# A minibinder against the SUKH-3 immunity protein of Herbihabitans rhizosphaerae

A strand phenylalanine, approached by all three interface helices of the starting binder, marks this site on the SUKH-3 immunity protein of a toxin-antitoxin system from Herbihabitans rhizosphaerae. All structures and binding outcomes here are computational estimates, and none has been measured.

Target sequence: MCPAGTRVGRFHSIGLKKGIPMGSITRRQAIERCPDLGRLGDEWRWEERPLSNIALWGTCYVLGQQFGVFVYLDNSASVIRYVSDRDFDQWYGPIPAMVNCARRMLDEAA

Starting 75-residue minibinder: NLRELLLIIEEALQSLPEEAIEIYRSVIEKVRGDRKKRRKIVDYHFKKFEEEGETKSPEEIVKEIVKWLVENFLQ

In silico complex, binder last:
């Protein structure tokens, strides 16, 4: 069952390698790994991506403005502000910093 | 739509080597605050997927986008 191993961790949760899709995790599991993620409240809608190398995909809509969050398998994240249907800004960083970033954007949008 | 396109791009990007990911992210961060450059980049995303999405994998298309970003924004 084990393939001839030329790469470490290809079939287990070793977060050092990319290119081998791993099933998404639930939002609850992501919060258990990084509690700061729970600071994004119920206004966020989350999609879990099975067989994806992105753990979670979040979206939020506030007073005509749309925001996004990607949570990656290495426990980092990005925040997206959709400026129009043909323009966006994106920030990348550790989950706590990106949660702060997303919360600030929502506060400013409200 | 842009939201769905970005998901496709992000999933493809995460399957690439780390240096390609770093290049993509650095250009996206560099052009924050520059609407003209952001628009040019987004238009290229749409163009590549519209023209090549039926014949190439998302990974191949994103590799070409990263190469284009180097040629146009990091030279």
């Amino acid at each position: 069952m084990c393939p001839a191993g030329t790469r470490v961790g290809r079939f287990h949760s070793i977060g050092l390698k990319k290119g081998i899709p791993m099933g998404s995790i639930t939002r609850r599991q992501a919060i258990e790994r990084c509690p700061d993620l729970g600071r994004l409240g119920d206004e966020w809608r989350w999609e879990e991506r099975p067989l994806s190398n992105i753990a979670l995909w979040g979206t939020c809509y506030v007073l005509g403005q749309q925001f996004g969050v990607f949570v990656y398998l290495d426990n980092s994240a990005s925040v997206i502000r959709y400026v129009s249907d043909r323009d966006f800004d994106q920030w990348y960083g550790p989950i706590p910093a990106m949660v702060n970033c997303a919360r600030r954007m929502l506060d400013e949008a409200a | 739509n842009l939201r769905e396109l970005l998901l496709i791009i992000e999933e493809a990007l995460q399957s690439l080597p780390e240096e390609a990911i770093e290049i993509y992210r650095s250009v996206i961060e560099k052009v924050r605050g520059d609407r003209k450059k952001r628009r040019k980049i987004v238009d290229y995303h749409f163009k590549k997927f519209e023209e090549e999405g039926e014949t190439k994998s998302p990974e191949e298309i994103v590799k070409e986008i990263v190469k284009w970003l180097v040629e146009n924004f990091l030279q």

That phenylalanine, target Phe88, belongs to an aromatic surface that includes Trp57, Phe70, Tyr72, Tyr82 and Tyr92. Binder helix 1 lies across this surface, helix 2 meets target Phe88 and Tyr92, and helix 3 faces target Arg86 to Asp89. Every swap is in the binder, and each mutant is made from and compared with the incumbent, the best design so far.

## The start of helix 1 and the charged edge

With p.Arg3Phe, p.Leu7Val and p.Ile21Leu, predicted affinity decreases. Binder Phe3 still rests on target Trp57 and Tyr82 but loses the salt bridge to Glu47, while the shorter Val7 no longer reaches target Trp57. Position 21 has no lasting target contact. Either loss could matter, and the starting design stays.

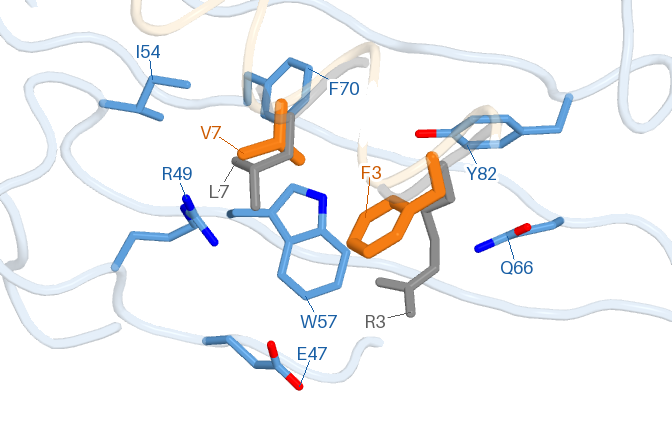
Swaps p.Arg3Phe and p.Leu7Val near target Glu47, Trp57 and Tyr82, with old side chains gray, new ones orange and target residues blue. The close-ups each come from a single predicted structure, whose polar contacts are dashed; the text goes by what most predictions agree on, which may be fewer bonds.

The helix 3 pair p.Arg39Ile and p.Phe46Arg is computed to be favorable. Binder Ile39 keeps contact with target Arg86 and adds Asp87, perhaps relieving repulsion between arginines. Position 46 trades packing against target Arg86 for a hydrogen bond to the Asp85 backbone. Their contributions cannot be separated, and both enter the incumbent.

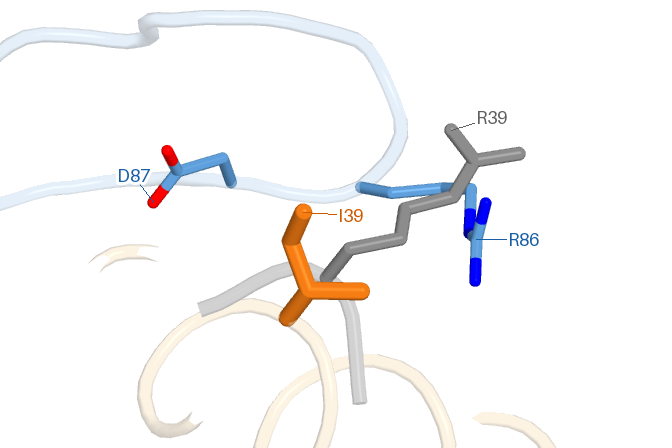
Swap p.Arg39Ile beside target Arg86 and Asp87.

Combining p.Arg3Ala, p.Leu16Phe and p.Arg38Lys decreases predicted affinity sharply, leaving no reliable binding arrangement. In the incumbent, Arg3 lies against target Trp57, Thr59 and Tyr82, binder Arg38 pairs with target Asp87, and loop position 16 lacks a stable contact. No single swap can be blamed.

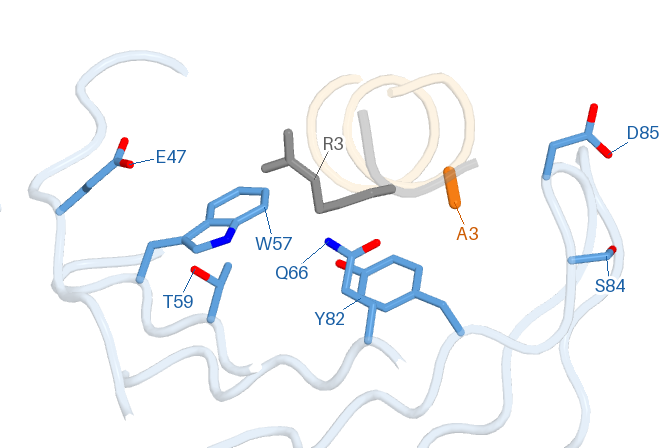
Swap p.Arg3Ala near target Trp57, Thr59 and Tyr82.

For p.Arg32Lys, predicted affinity is essentially unchanged, and the incumbent keeps arginine. In this binder loop, lysine preserves the salt bridge to target Asp89, the hydrogen bond to the Gln90 backbone and the contact with Trp91. Either long, positive side chain appears to serve.

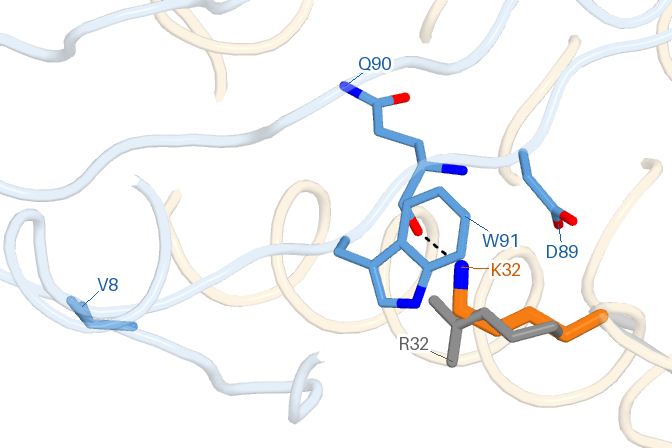
Swap p.Arg32Lys beside target Asp89, Gln90 and Trp91.

## Helices 1 and 2 around the aromatic surface

Mutant p.Glu10Lys is computed to be strongly unfavorable and cannot be placed with confidence. Binder Glu10, on helix 1, lies against target Phe70 and Tyr72 and hydrogen bonds to the latter. Lysine reverses the charge and cannot accept a hydrogen bond, which may explain the result.

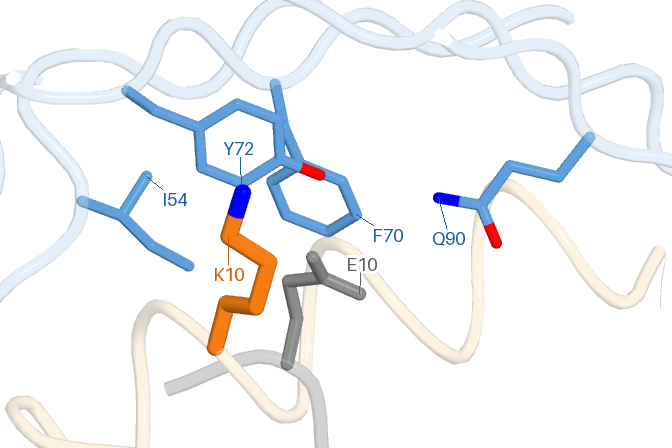
Swap p.Glu10Lys overlaid on the earlier pose, with target Phe70, Tyr72 and Gln90.

On helix 2, p.Ile23Thr greatly decreases predicted affinity, and no dependable complex emerges. Binder Ile23 has no persistent target contact, so the interface offers no explanation. A smaller, more polar residue might disturb the binder's own fold.

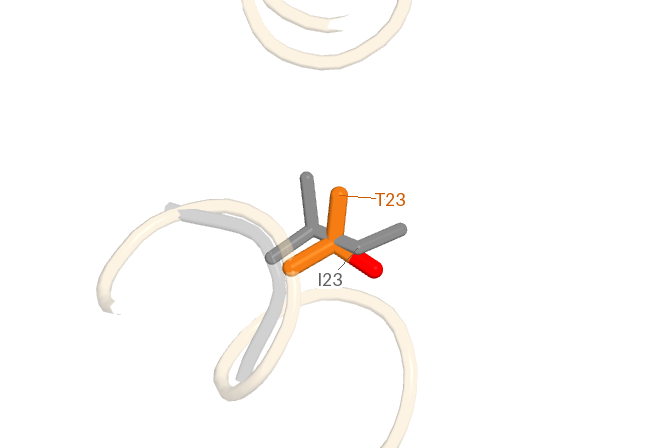
Swap p.Ile23Thr overlaid on the earlier pose, with no target residue close enough to draw.

Predicted affinity decreases with p.Gln14Arg. On helix 1, the arginine retains contact with target Tyr72 and adds packing on Asn53, a salt bridge to Asp74 and a hydrogen bond to Tyr92. However, binder Ile28 and Glu29 lose their hold on target Tyr92. The new polar contacts may cost more in helix 2 packing than they return.

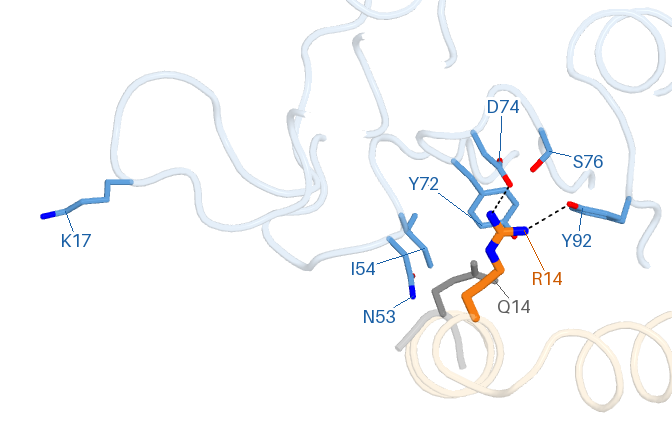
Swap p.Gln14Arg among target Asn53, Tyr72, Asp74 and Tyr92.

With p.Arg3Pro, predicted affinity increases, and this mutant becomes the incumbent. Proline keeps target Tyr82 but gives up Trp57 and Thr59. Binder Arg25 gains a hydrogen bond to target Tyr72, while binder Leu2 leaves target Phe88 and binder Ile28 and Glu29 leave target Tyr92. These contacts do not readily explain the gain. Proline often suits the first turn of a helix and may steady this one.

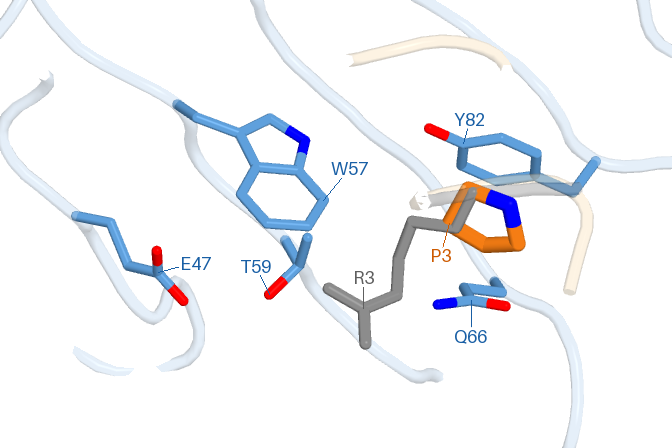
Swap p.Arg3Pro near target Trp57, Thr59 and Tyr82.

Together, p.Gln14Asn, p.Arg32Pro and p.Arg35Gln are computed to be highly unfavorable, with no trustworthy placement. Asparagine shortens a side chain that reaches target Asn53 and Tyr72. The other swaps remove the charges that pair position 32 with target Asp89 and position 35 with target Asp87, and proline also constrains the loop. Any of these could contribute.

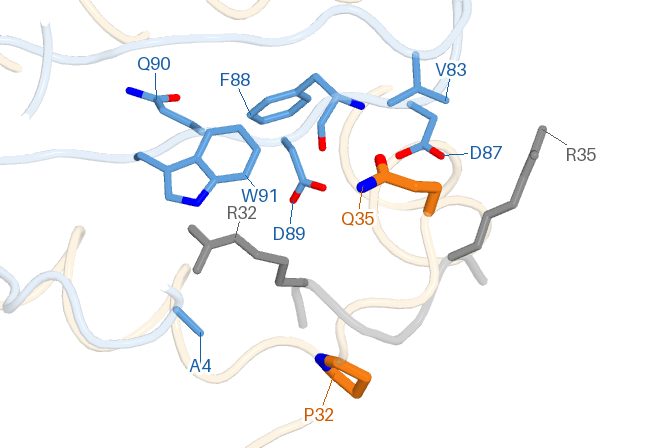
Swaps p.Arg32Pro and p.Arg35Gln overlaid on the earlier pose, near target Asp87, Asp89 and Trp91.

Mutant p.Ser26Val shows a large decrease in predicted affinity. Neither side chain engages the target steadily from helix 2, yet the binder shifts. Its Leu2 and Leu7 gain packing, while its Glu11 leaves target Ile54 and its Gln14 loses target Tyr72 and a backbone hydrogen bond to Asn53. The effect is presumably indirect, perhaps from fitting a branched side chain into the helix.

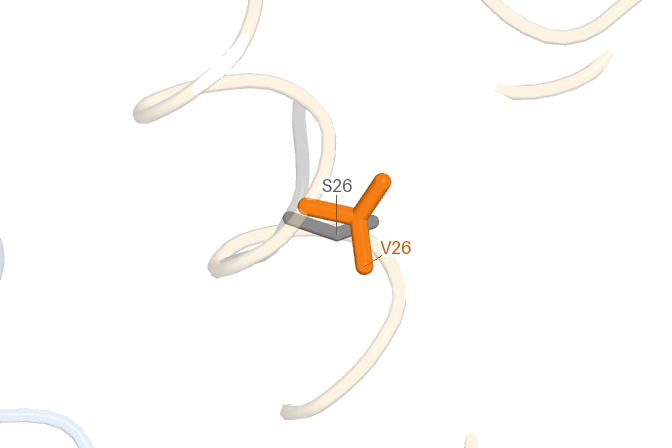
Swap p.Ser26Val with the old binder overlaid on the new pose and no target residue close enough to draw.

## The Phe88 patch and the Arg49 to Ile54 loop

Introducing p.Pro3Asp, p.Glu11Ala and p.Val42Ile decreases predicted affinity steeply and leaves the binding mode uncertain. Alanine cannot reproduce the salt bridge from binder Glu11 to target Arg49 or its hydrogen bond to Ser52. The other swaps put a charge beside target Tyr82 and extra bulk beside target Arg86 and Phe88, so the cause is unresolved.

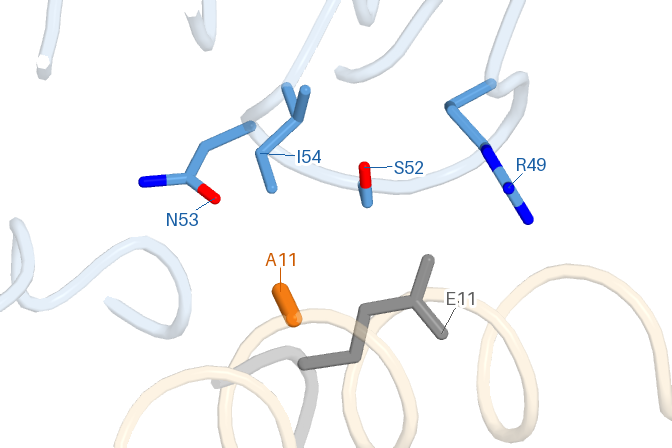
Swap p.Glu11Ala beside target Arg49, Ser52 and Ile54.

The helix 2 swap p.Tyr24Ser is computed to be very unfavorable, yielding no well-defined complex. Binder Tyr24 only grazes target Phe88, which seems too little to account for this. Its ring may instead support the binder's own packing.

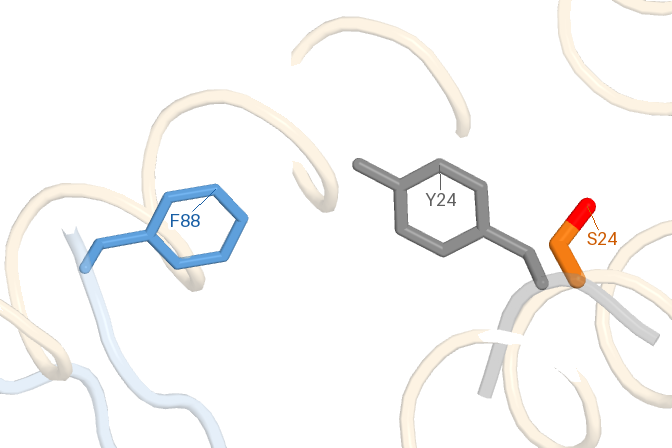
Swap p.Tyr24Ser overlaid on the earlier pose, near target Phe88.

When p.Leu6Val accompanies p.Glu11Ser, predicted affinity decreases greatly. Binder Val6 keeps target Tyr82 and Phe88 and adds Phe70. Binder Ser11 makes a backbone hydrogen bond to target Asn53 but loses Arg49, Ser52 and Ile54. Despite gains elsewhere, binder Glu10 and Ile28 also lose packing. Removal of the glutamate is a plausible cause, although no mutant isolates it.

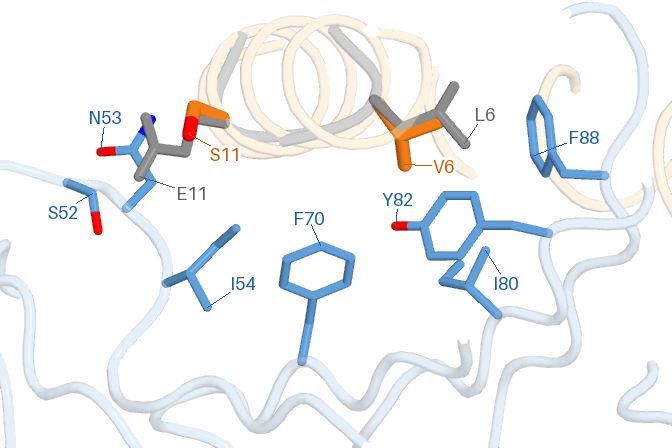
Swaps p.Leu6Val and p.Glu11Ser with target Asn53, Phe70, Tyr82 and Phe88.

The combination of p.Gln14Met, p.Ser15Gly and p.His45Leu is computed to be favorable, and all three are carried forward. Binder Met14 keeps target Asn53 and Tyr72 and adds Ile54, while binder Leu2 and Ile28 regain target Phe88 and Tyr92, respectively. Position 15 still only brushes target Asn53, and position 45 makes no lasting contact. A flexible nonpolar side chain plausibly suits target Ile54 and Tyr72, but methionine cannot take sole credit.

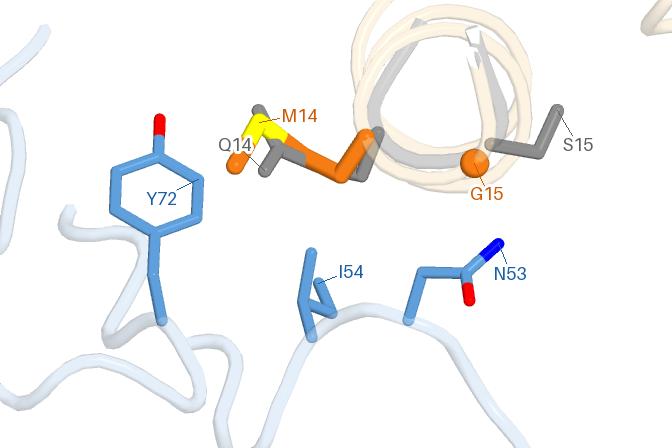
Swaps p.Gln14Met and p.Ser15Gly beside target Asn53, Ile54 and Tyr72.

## The middle of helix 1

A large decrease in predicted affinity follows p.Leu6Glu, p.Glu29Ala and p.Arg46His, with no convincing bound arrangement. Position 6 faces target Tyr82 and Phe88, where burying a charge is probably costly. The accompanying swaps may also remove packing on target Tyr92 and the hydrogen bond to the Asp85 backbone.

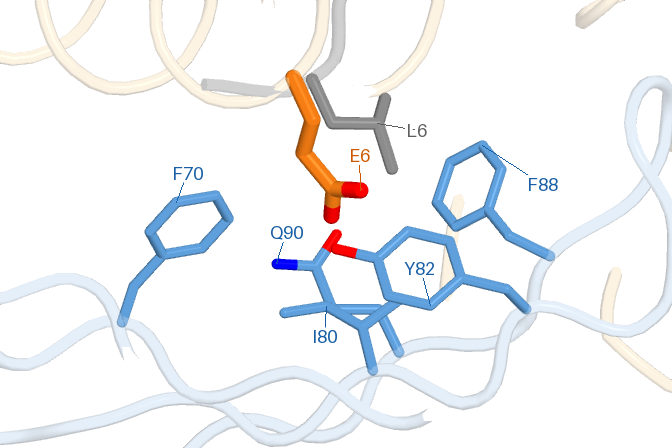
Swap p.Leu6Glu overlaid on the earlier pose, near target Phe70, Tyr82 and Phe88.

Mutant p.Glu10Gly is computed to be strongly unfavorable. Glycine loses the hydrogen bonds to target Tyr72 and Gln90 and only skims Ile54, Phe70 and Tyr72. The binder moves, and new contacts, including a hydrogen bond from its Tyr24 to target Gln90, apparently fail to compensate. As with lysine, loss of the carboxylate is a likely cause, and glycine may also loosen the helix.

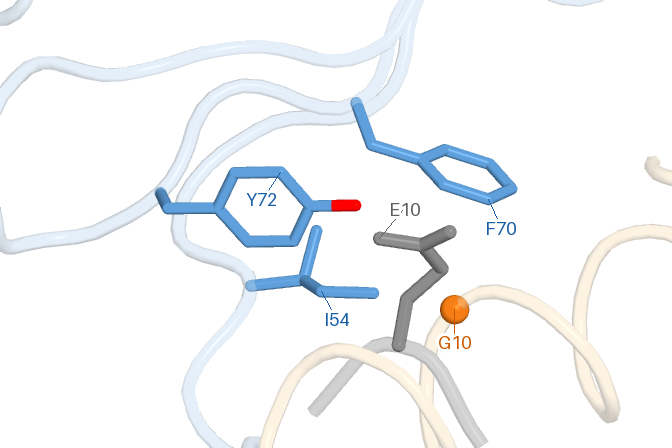
Swap p.Glu10Gly with the old binder overlaid on the new pose, near target Ile54, Phe70 and Tyr72.

## The whole interface

The best design carries p.Arg3Pro, p.Gln14Met, p.Ser15Gly, p.Arg39Ile, p.His45Leu and p.Phe46Arg. Its interface is modelled with confidence, and predicted affinity increases greatly over the start.

Final sequence: NLPELLLIIEEALMGLPEEAIEIYRSVIEKVRGDRKKRIKIVDYLRKKFEEEGETKSPEEIVKEIVKWLVENFLQ

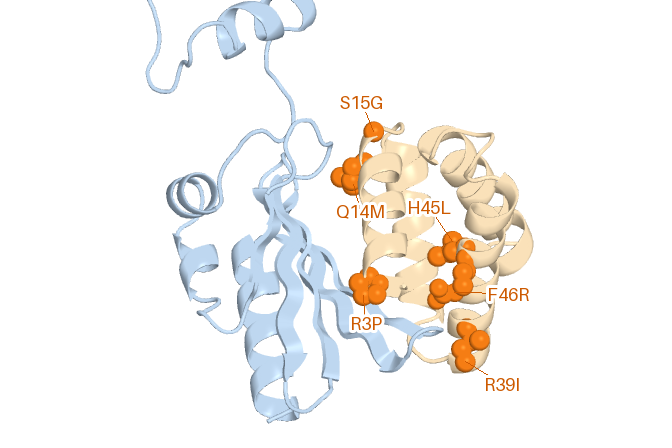
The final complex, with the target pale blue, the binder pale orange and side chains that differ from the start as orange spheres.

The predictions favor a binder that covers the target's aromatic strands with nonpolar side chains, here Leu2, Leu6, Leu7, Ile28 and Val42, and matches the polar groups around them. Binder Glu10, bonded to target Tyr72 and Gln90, has the clearest support. Binder Glu11, opposite target Arg49 and Ser52, is supported only by combined swaps.

Along the charged edge, the favored design sets positive residues at positions 32, 38 and 46 against target Asp89, Asp87 and the Asp85 backbone, with lysine tolerated at 32. Binder Ile39 and Asp43 meet target Arg86. Proline is preferred to arginine at position 3, and methionine at 14 belongs to a favorable combination.

The predictions argue against lysine or glycine at position 10, arginine at 14 and, less certainly, a charge at 6 or a short side chain at 11. They also favor retaining binder Ile23, Tyr24 and Ser26, where the tested swaps are computed to be very costly despite little or no contact with the target.